Biochemist: The target is a KTSC domain-containing protein from Rubritalea profundi, possibly just one domain of it, and the binder is a nanobody. Residues are numbered sequentially along each chain, not by an antibody scheme.
Target sequence: MLSMVNGTPNKMKPLKILLTLLTLLALTSCSKPAKDLSSYESARAWISSEYTAEVMEPSSRDIHRVEYYPGSPRQWLIVYFNSNKSKGYLYQKFPSSLWADWKAADSKGKWYKLNLKGNRTYFFTPE
Starting binder sequence: EVQLVESGGGLVQPGGSLRLSCAASGGISDDEEMGWFRQAPGKEREFVAAIKWSDGSTAYADSVKGRFTISADNSKNTAYLQMNSLKPEDTAVYYCAKSDDKGVADWGQGTLVTVSS
How does the starting design sit?

Structural biologist: Mostly on CDR3 and one face of the framework. In CDR3, the binder's D101 packs on the target's K117, forms a salt bridge with it, and shares a backbone-to-backbone hydrogen bond with G118. Next to it, K102 packs on the target's F81 and Y89, and its backbone hydrogen-bonds to Y91. V104 also packs on Y89, while G103 only grazes F123. In CDR1, E33 forms a salt bridge with the target's R120. From the framework, E44 pairs with K93, F47 packs on R120, and F37, R45 and W107 cover T125 and P126. All of this, poses and rankings alike, is a structure prediction model's opinion of the interface; nothing here is a laboratory measurement.

Biochemist: Start in CDR3, with G to L at position 103 and V to D at position 104. Is predicted binding to the target going down?

Structural biologist: No, it stays about level in the predictions, so the incumbent is unchanged. L103 now packs on the target's Y91, G118 and F123, where glycine had almost no contact. D104 keeps V104's packing on Y89 and adds a salt bridge with K87. An acid facing a lysine is sensible chemistry, yet the added contacts bring no predicted gain, and they don't show why.

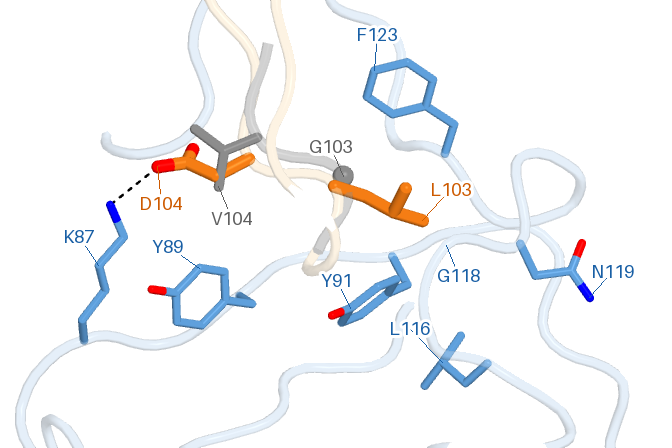
Close-up of G103L and V104D near target residues K87, Y89, Y91, G118 and F123, with the old side chains gray, the new ones orange and the target's residues blue. Only one of the repeated predictions is pictured each time, with dashes for its possible hydrogen bonds; the description keeps to bonds found in a majority of the models.

Biochemist: Before D to F at position 101 and G to V at position 103 go on the order sheet: do they hurt predicted binding?

Structural biologist: Yes, predicted binding suffers, and the incumbent stays. F101 keeps the backbone hydrogen bond to the target's G118 but loses both the packing and the salt bridge with K117. V103 gains packing on Y40 and Y89. A likely reason for the drop is that phenylalanine has no charge to offer K117, though the two edits can't be separated.

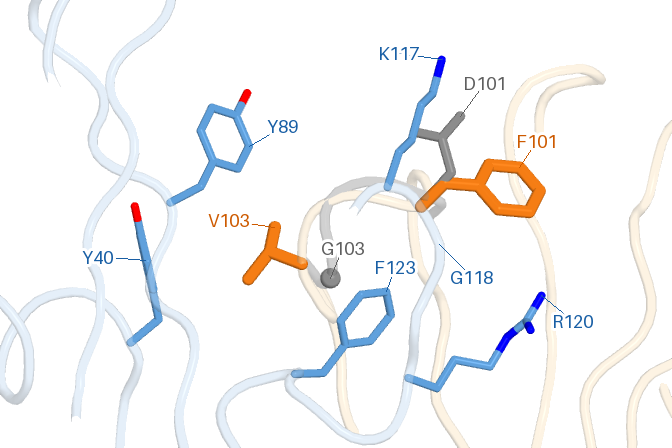
Close-up of D101F and G103V near target residues Y40, Y89, K117 and G118.

Biochemist: Tell me whether A to L at position 50, in CDR2, together with D to E at position 101 affects how the binder is predicted to bind.

Structural biologist: It seems to: predicted binding weakens, and neither edit is kept. L50 packs on the target's R120, which A50 only brushed. E101 keeps the charge and every contact D101 had with K117 and G118. The contacts therefore don't explain the loss.

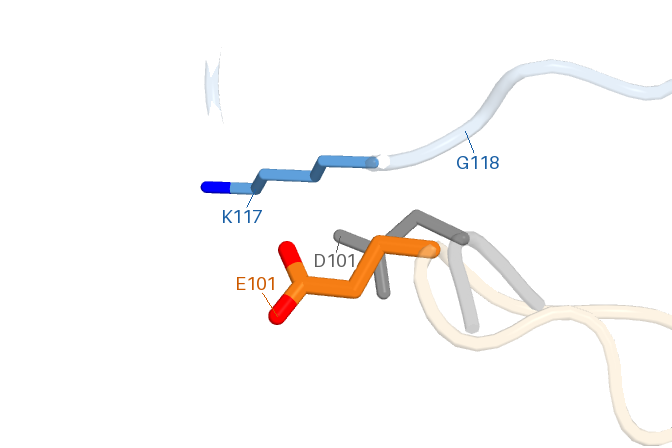
Close-up of D101E near target residues K117 and G118.

Biochemist: Does A to H at position 50 with D to A at position 101 cost us anything in predicted binding?

Structural biologist: Yes, a great deal of binding is lost in the predictions, so the incumbent stands. H50 packs on the target's R120 and hydrogen-bonds to it, more than alanine managed. A101 still packs on K117 and keeps the backbone bond to G118, but the salt bridge is gone. Losing that charge pair plausibly contributes, since alanine is neutral.

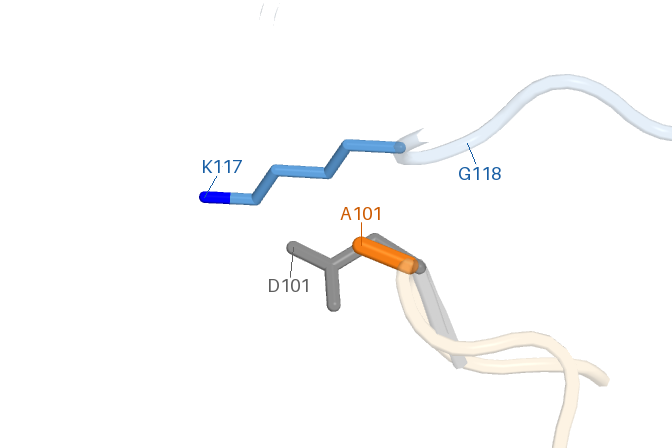
Close-up of D101A near target residues K117 and G118.

Biochemist: Explain whether the design with A to L at position 59, in CDR2, and V to F at position 104 gains or loses predicted affinity compared with the incumbent.

Structural biologist: It loses predicted affinity, and both edits are dropped. L59 touches the target's R120 as lightly as A59 did. F104 gives up V104's packing on Y89 and packs instead on R120, F123 and T125. That is a longer list of neighbors with a poorer ranking, and the contacts don't say why.

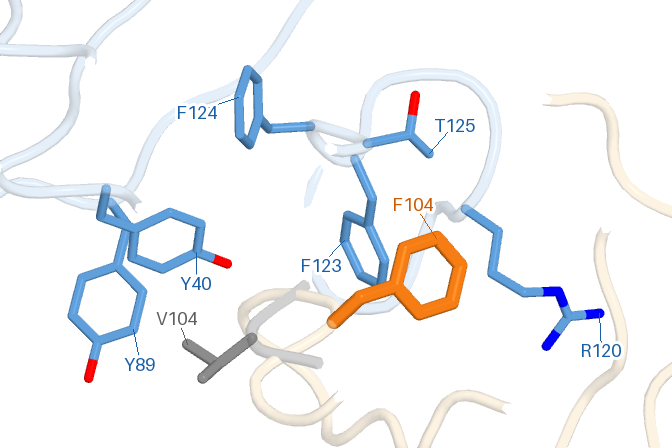
Close-up of V104F near target residues Y89, R120, F123 and T125.

Biochemist: With E to M at position 33 and D to P at position 101, is predicted binding going down?

Structural biologist: Yes, it goes down sharply in the predictions, and the incumbent remains. The model finds no placement it trusts, so there are no new contacts to read. In the incumbent, E33 pairs with the target's R120 and D101 with K117. Both replacements are uncharged, so losing two charge pairs at once is a reasonable suspicion.

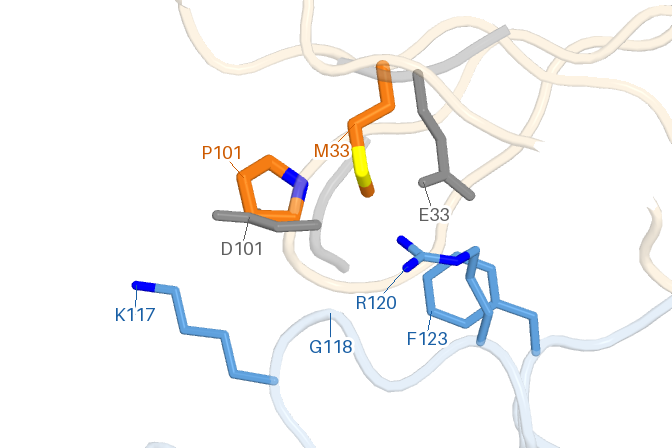
Close-up of E33M and D101P near target residues K117, G118, R120 and F123.

Biochemist: Before I order D to T at position 100 and D to Y at position 101, tell me: do they hurt predicted binding?

Structural biologist: Yes, predicted binding suffers, so the incumbent carries on. T100 grazes the target's F123 just as D100 did. Y101 still packs on K117 and keeps the backbone bond to G118, but it has no salt bridge. Tyrosine is neutral, so the missing charge pair is again the likeliest visible reason.

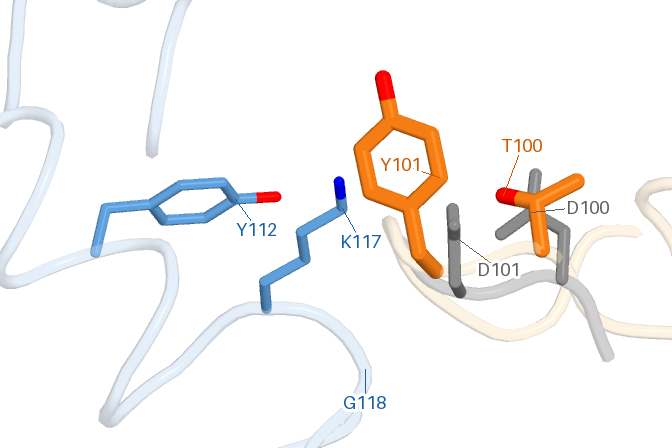
Close-up of D100T and D101Y near target residues Y112, K117 and G118.

Biochemist: Tell me whether D to L at position 100 with G to L at position 103 affects how the binder is predicted to bind.

Structural biologist: It seems to: predicted binding weakens by a wide margin, and the incumbent holds. Both original residues sit at the edge of the target's F123, touching it only slightly. With two leucines there, the predicted pose is too uncertain to interpret, so the contacts give no reason.

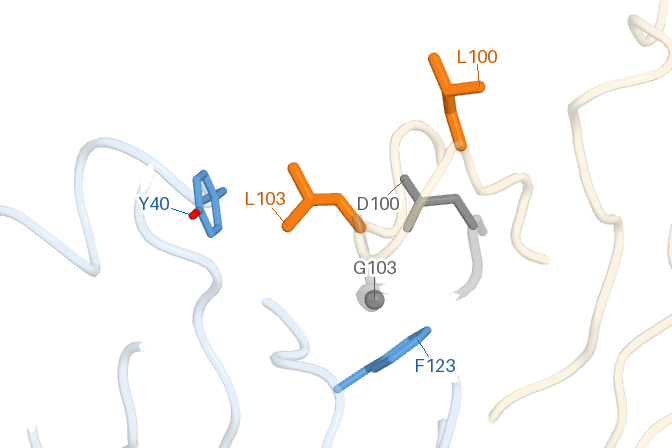
Close-up of D100L and G103L near target residues Y40 and F123.

Biochemist: Does D to N at position 100 with G to Y at position 103 cost us anything in predicted binding?

Structural biologist: No, it gains predicted binding, and this design becomes the incumbent, carrying N100 and Y103 forward. N100 still only skims the target's F123. Y103 is the visible change: it packs on Y40 and Y89, where glycine had no side chain to offer. Aromatic rings commonly pack well against tyrosines, which may be what helps, though N100 came along and its share is unknown.

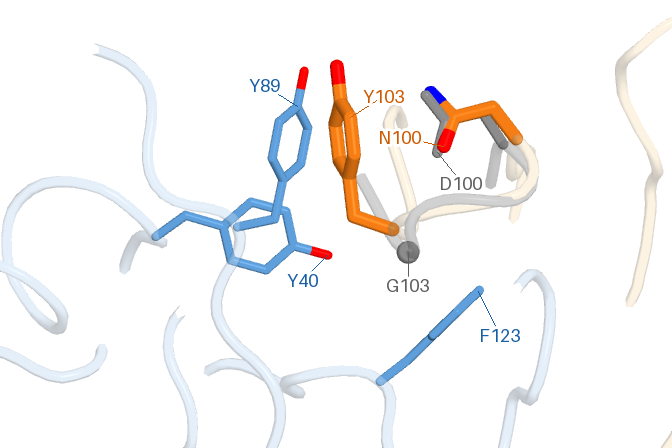
Close-up of D100N and G103Y near target residues Y40, Y89 and F123.

Biochemist: On that new incumbent, does D to N at position 101 with Y to P at position 103 gain or lose predicted affinity?

Structural biologist: It loses predicted affinity, and heavily, so N100 and Y103 stay with D101. The model can't commit to a binding pose, leaving no contacts to compare. The edits remove D101's charge, which faces the target's K117, and Y103's ring, which lies on Y40 and Y89. Either loss could matter.

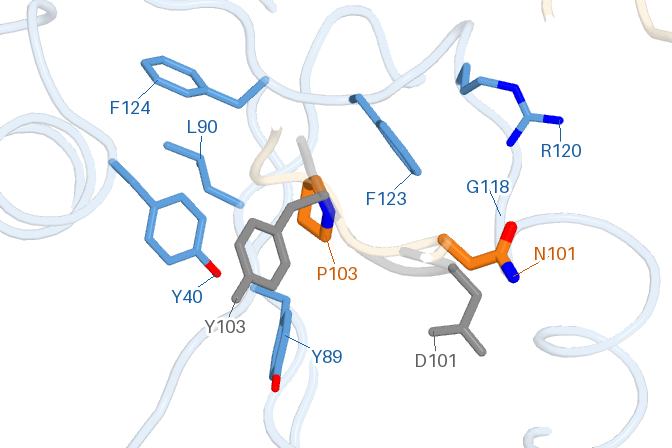
Close-up of D101N and Y103P near target residues Y40, Y89, L90, G118 and F123.

Biochemist: After A to H at position 50 and V to N at position 104, is predicted binding going down?

Structural biologist: Yes, it goes far down in the predictions, and the incumbent is kept. H50 packs on the target's R120, as A50 does in this incumbent. N104 reaches much further than V104, which merely brushes F123: it packs on Y40 and F123 and hydrogen-bonds to Y40 and to the backbone of L90. Meanwhile the binder's E44 loses its packing and salt bridge with R74. That lost charge pair may count against the design.

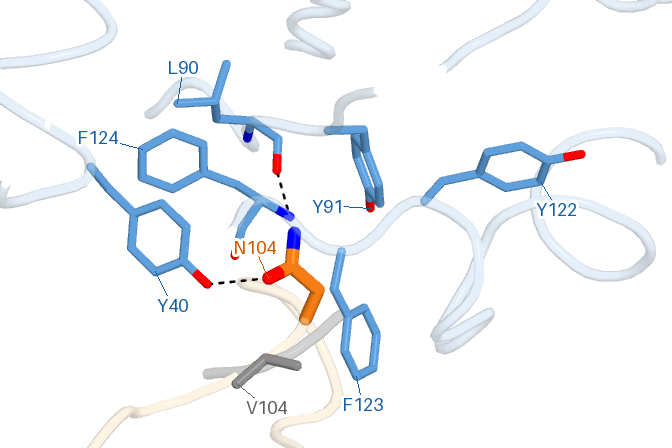
Close-up of V104N near target residues Y40, L90 and F123, with the old binder laid onto the new pose.

Biochemist: Before D to L at position 101 and K to R at position 102 are ordered: do they hurt predicted binding?

Structural biologist: Yes, predicted binding suffers, and the incumbent is unchanged. L101 packs on the target's K117 and G118 and keeps the backbone bond to G118, but not the salt bridge. R102 still packs on F81 and Y89; it gains a hydrogen bond to Y89 while its backbone bond to Y91 disappears. The neutral leucine opposite K117 is a plausible weak point, but the pair can't be split.

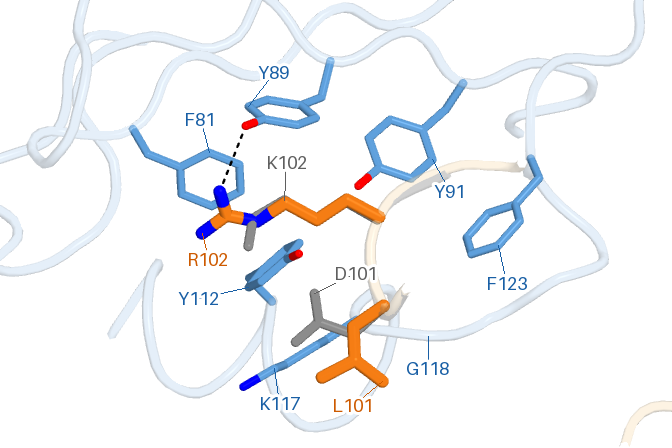
Close-up of D101L and K102R near target residues F81, Y89, Y91, K117 and G118.

Biochemist: Tell me whether D to H at position 101 with Y to K at position 103 affects predicted binding.

Structural biologist: It seems to: predicted binding weakens greatly, and both edits are set aside. No dependable pose emerges, so the new contacts are unknown. One inference is that exchanging an acid for histidine, and a tyrosine for a positively charged lysine, suits a site already holding the target's K117 poorly.

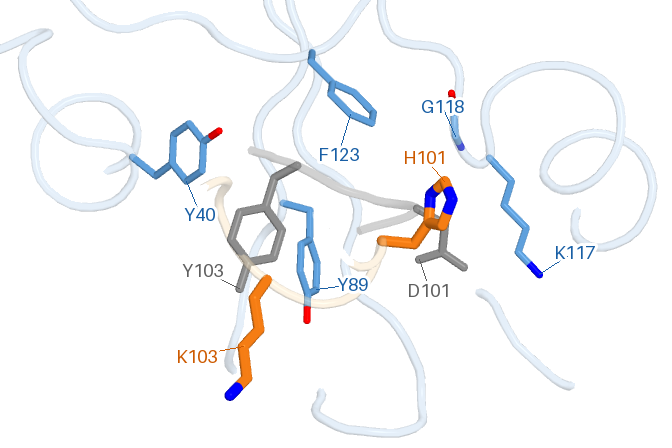
Close-up of D101H and Y103K near target residues Y40, Y89, K117 and G118, with the variant laid onto the earlier design's pose.

Biochemist: Does Y to S at position 103 with V to P at position 104 cost us any predicted binding?

Structural biologist: Yes, much of it is lost in the predictions, so the incumbent stays. S103 makes only marginal contact with the target's Y89 and none with Y40. P104 packs on F123, which V104 hardly touched. The binder's E44 also loses R74. Serine is small and has no ring, so it probably can't replace tyrosine's packing.

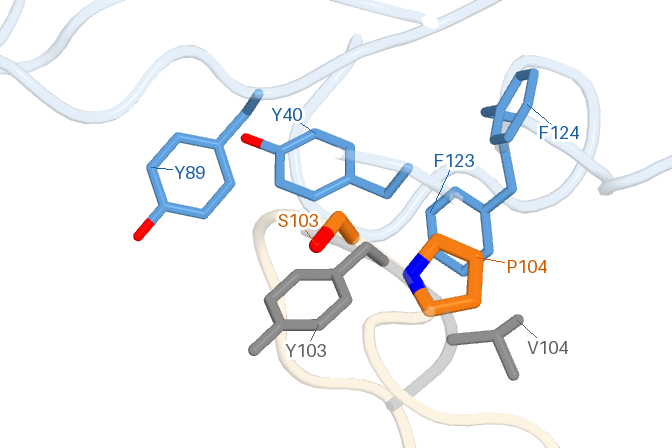
Close-up of Y103S and V104P near target residues Y40, Y89 and F123.

Biochemist: Does the design with K to P at position 102 and Y to E at position 103 gain or lose predicted affinity against the incumbent?

Structural biologist: It loses predicted affinity by a large margin, and neither edit is retained. P102 packs on the target's Y89, Y91 and F123, but loses F81 and the backbone bond to Y91. E103 packs on Y40 and forms a salt bridge with K87, giving up Y89. The unedited D101 suffers too: its contacts with K117 vanish, leaving a side-chain hydrogen bond to the backbone of G118. That disruption could outweigh the new charge pair.

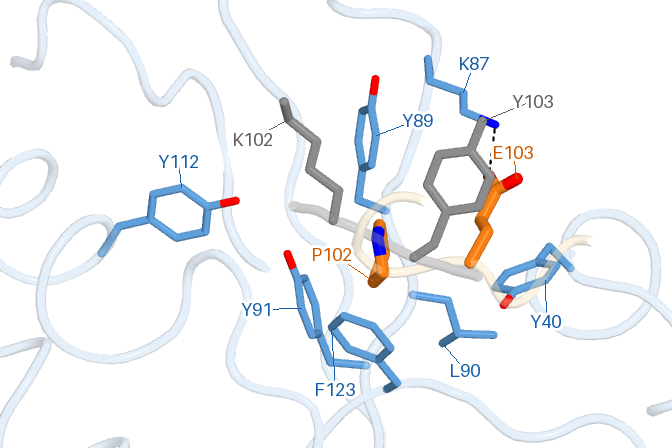
Close-up of K102P and Y103E near target residues Y40, K87, Y89, Y91 and F123.

Biochemist: With D to I at position 101 and Y to F at position 103, is predicted binding going down?

Structural biologist: Yes, it goes down a long way in the predictions, and the incumbent survives. I101 packs on the target's K117 and keeps the backbone bond to G118, without the salt bridge. F103 still packs on Y89 but not Y40, and the binder's R45 gains a backbone hydrogen bond to T125. Isoleucine's lack of charge is the plainest candidate reason, though F103 may contribute.

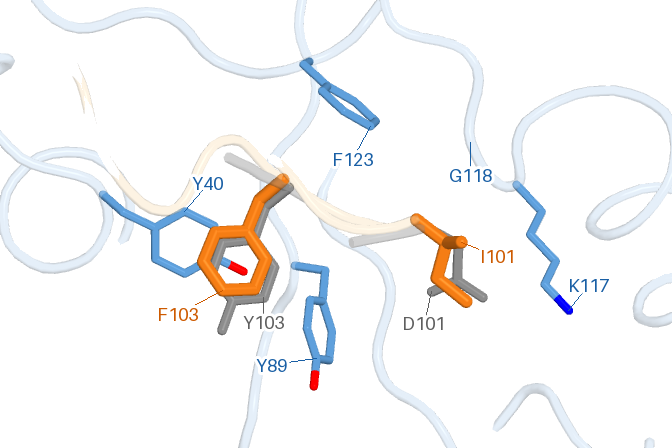
Close-up of D101I and Y103F near target residues Y40, Y89, K117 and G118.

Biochemist: Before M to L at position 34, in CDR1, and A to T at position 105, in CDR3, go on the order sheet: do they hurt predicted binding?

Structural biologist: No, they are predicted to help, and the design becomes the incumbent, adding L34 and T105 to N100 and Y103. Neither position has a steady contact with the target before or after the edits. The benefit may be indirect, but the contacts don't explain it, and the two edits can't be told apart.

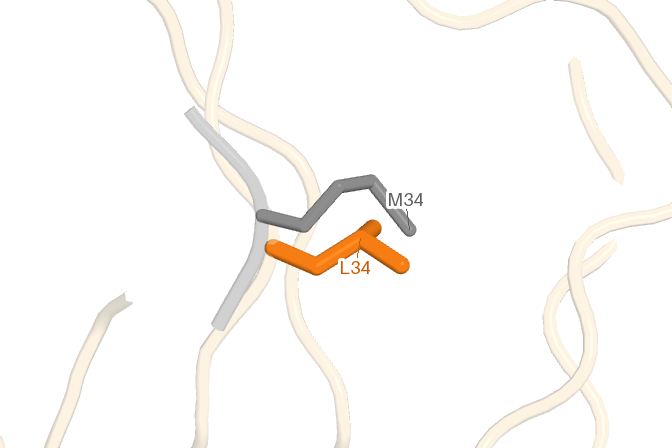
Close-up of M34L, where no target residue is close enough to be drawn.

Biochemist: So which design finishes on top, and what does its interface look like?

Structural biologist: That last one, with D100N, G103Y, M34L and A105T. It ranks far better than the start in the predictions, and its modelled interface is confident.
Final binder sequence: EVQLVESGGGLVQPGGSLRLSCAASGGISDDEELGWFRQAPGKEREFVAAIKWSDGSTAYADSVKGRFTISADNSKNTAYLQMNSLKPEDTAVYYCAKSNDKYVTDWGQGTLVTVSS
D101 still holds the target's K117 and G118, K102 packs on F81 and Y89, and Y103 packs on Y89. E33 pairs with R120, and F47 packs on it. E44 now pairs with R74 and packs on R74 and K93, while R45's backbone hydrogen-bonds to K93. F37, R45 and W107 cover T125, the latter two also P126.

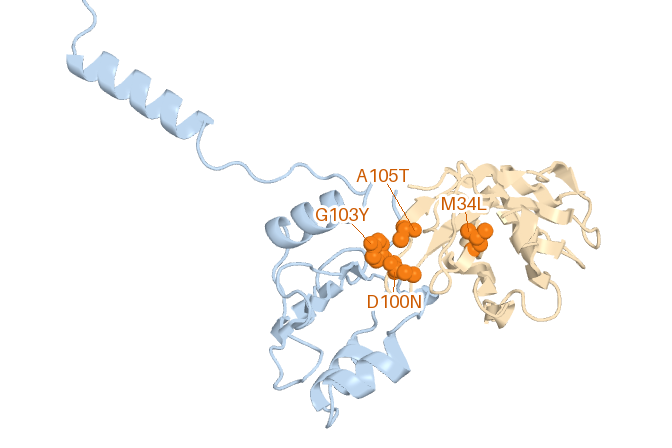
The whole final complex, with the target pale blue, the binder pale orange, and the side chains that differ from the start shown as orange spheres.

Biochemist: What, then, does this target want from a binder?

Structural biologist: The predictions favor an acid at position 101, facing the target's K117, and aspartate above all. Every replacement there ranks lower, even glutamate, which keeps the contacts. Each came with a partner edit, so the case is consistent rather than isolated.

At position 103 they favor tyrosine, against the target's Y89 and sometimes Y40. Proline, lysine, serine, glutamate and phenylalanine all rank far lower in its place, again always in company. Packing there isn't enough alone, since valine reached the same two tyrosines beside a damaged position 101.

Position 102 is best left as lysine, over F81 and Y89; arginine and proline both coincide with losses. At position 100, asparagine belongs to a winning pair, while threonine and leucine appear in losing ones. Valine at 104 is a safe default: aspartate with L103 came out level, and phenylalanine, asparagine and proline sat in weaker designs. At position 50, larger side chains touch R120 more, yet never accompany a gain.

Keeping E33 opposite R120 and E44 near R74 and K93 also looks prudent, as does the framework packing on T125 and P126, though these were scarcely tested. The broader lesson is to avoid giving up the charge pair at K117 for extra packing, and not to judge a design by how many contacts it adds. L34 and T105 are worth keeping, with their reason left open.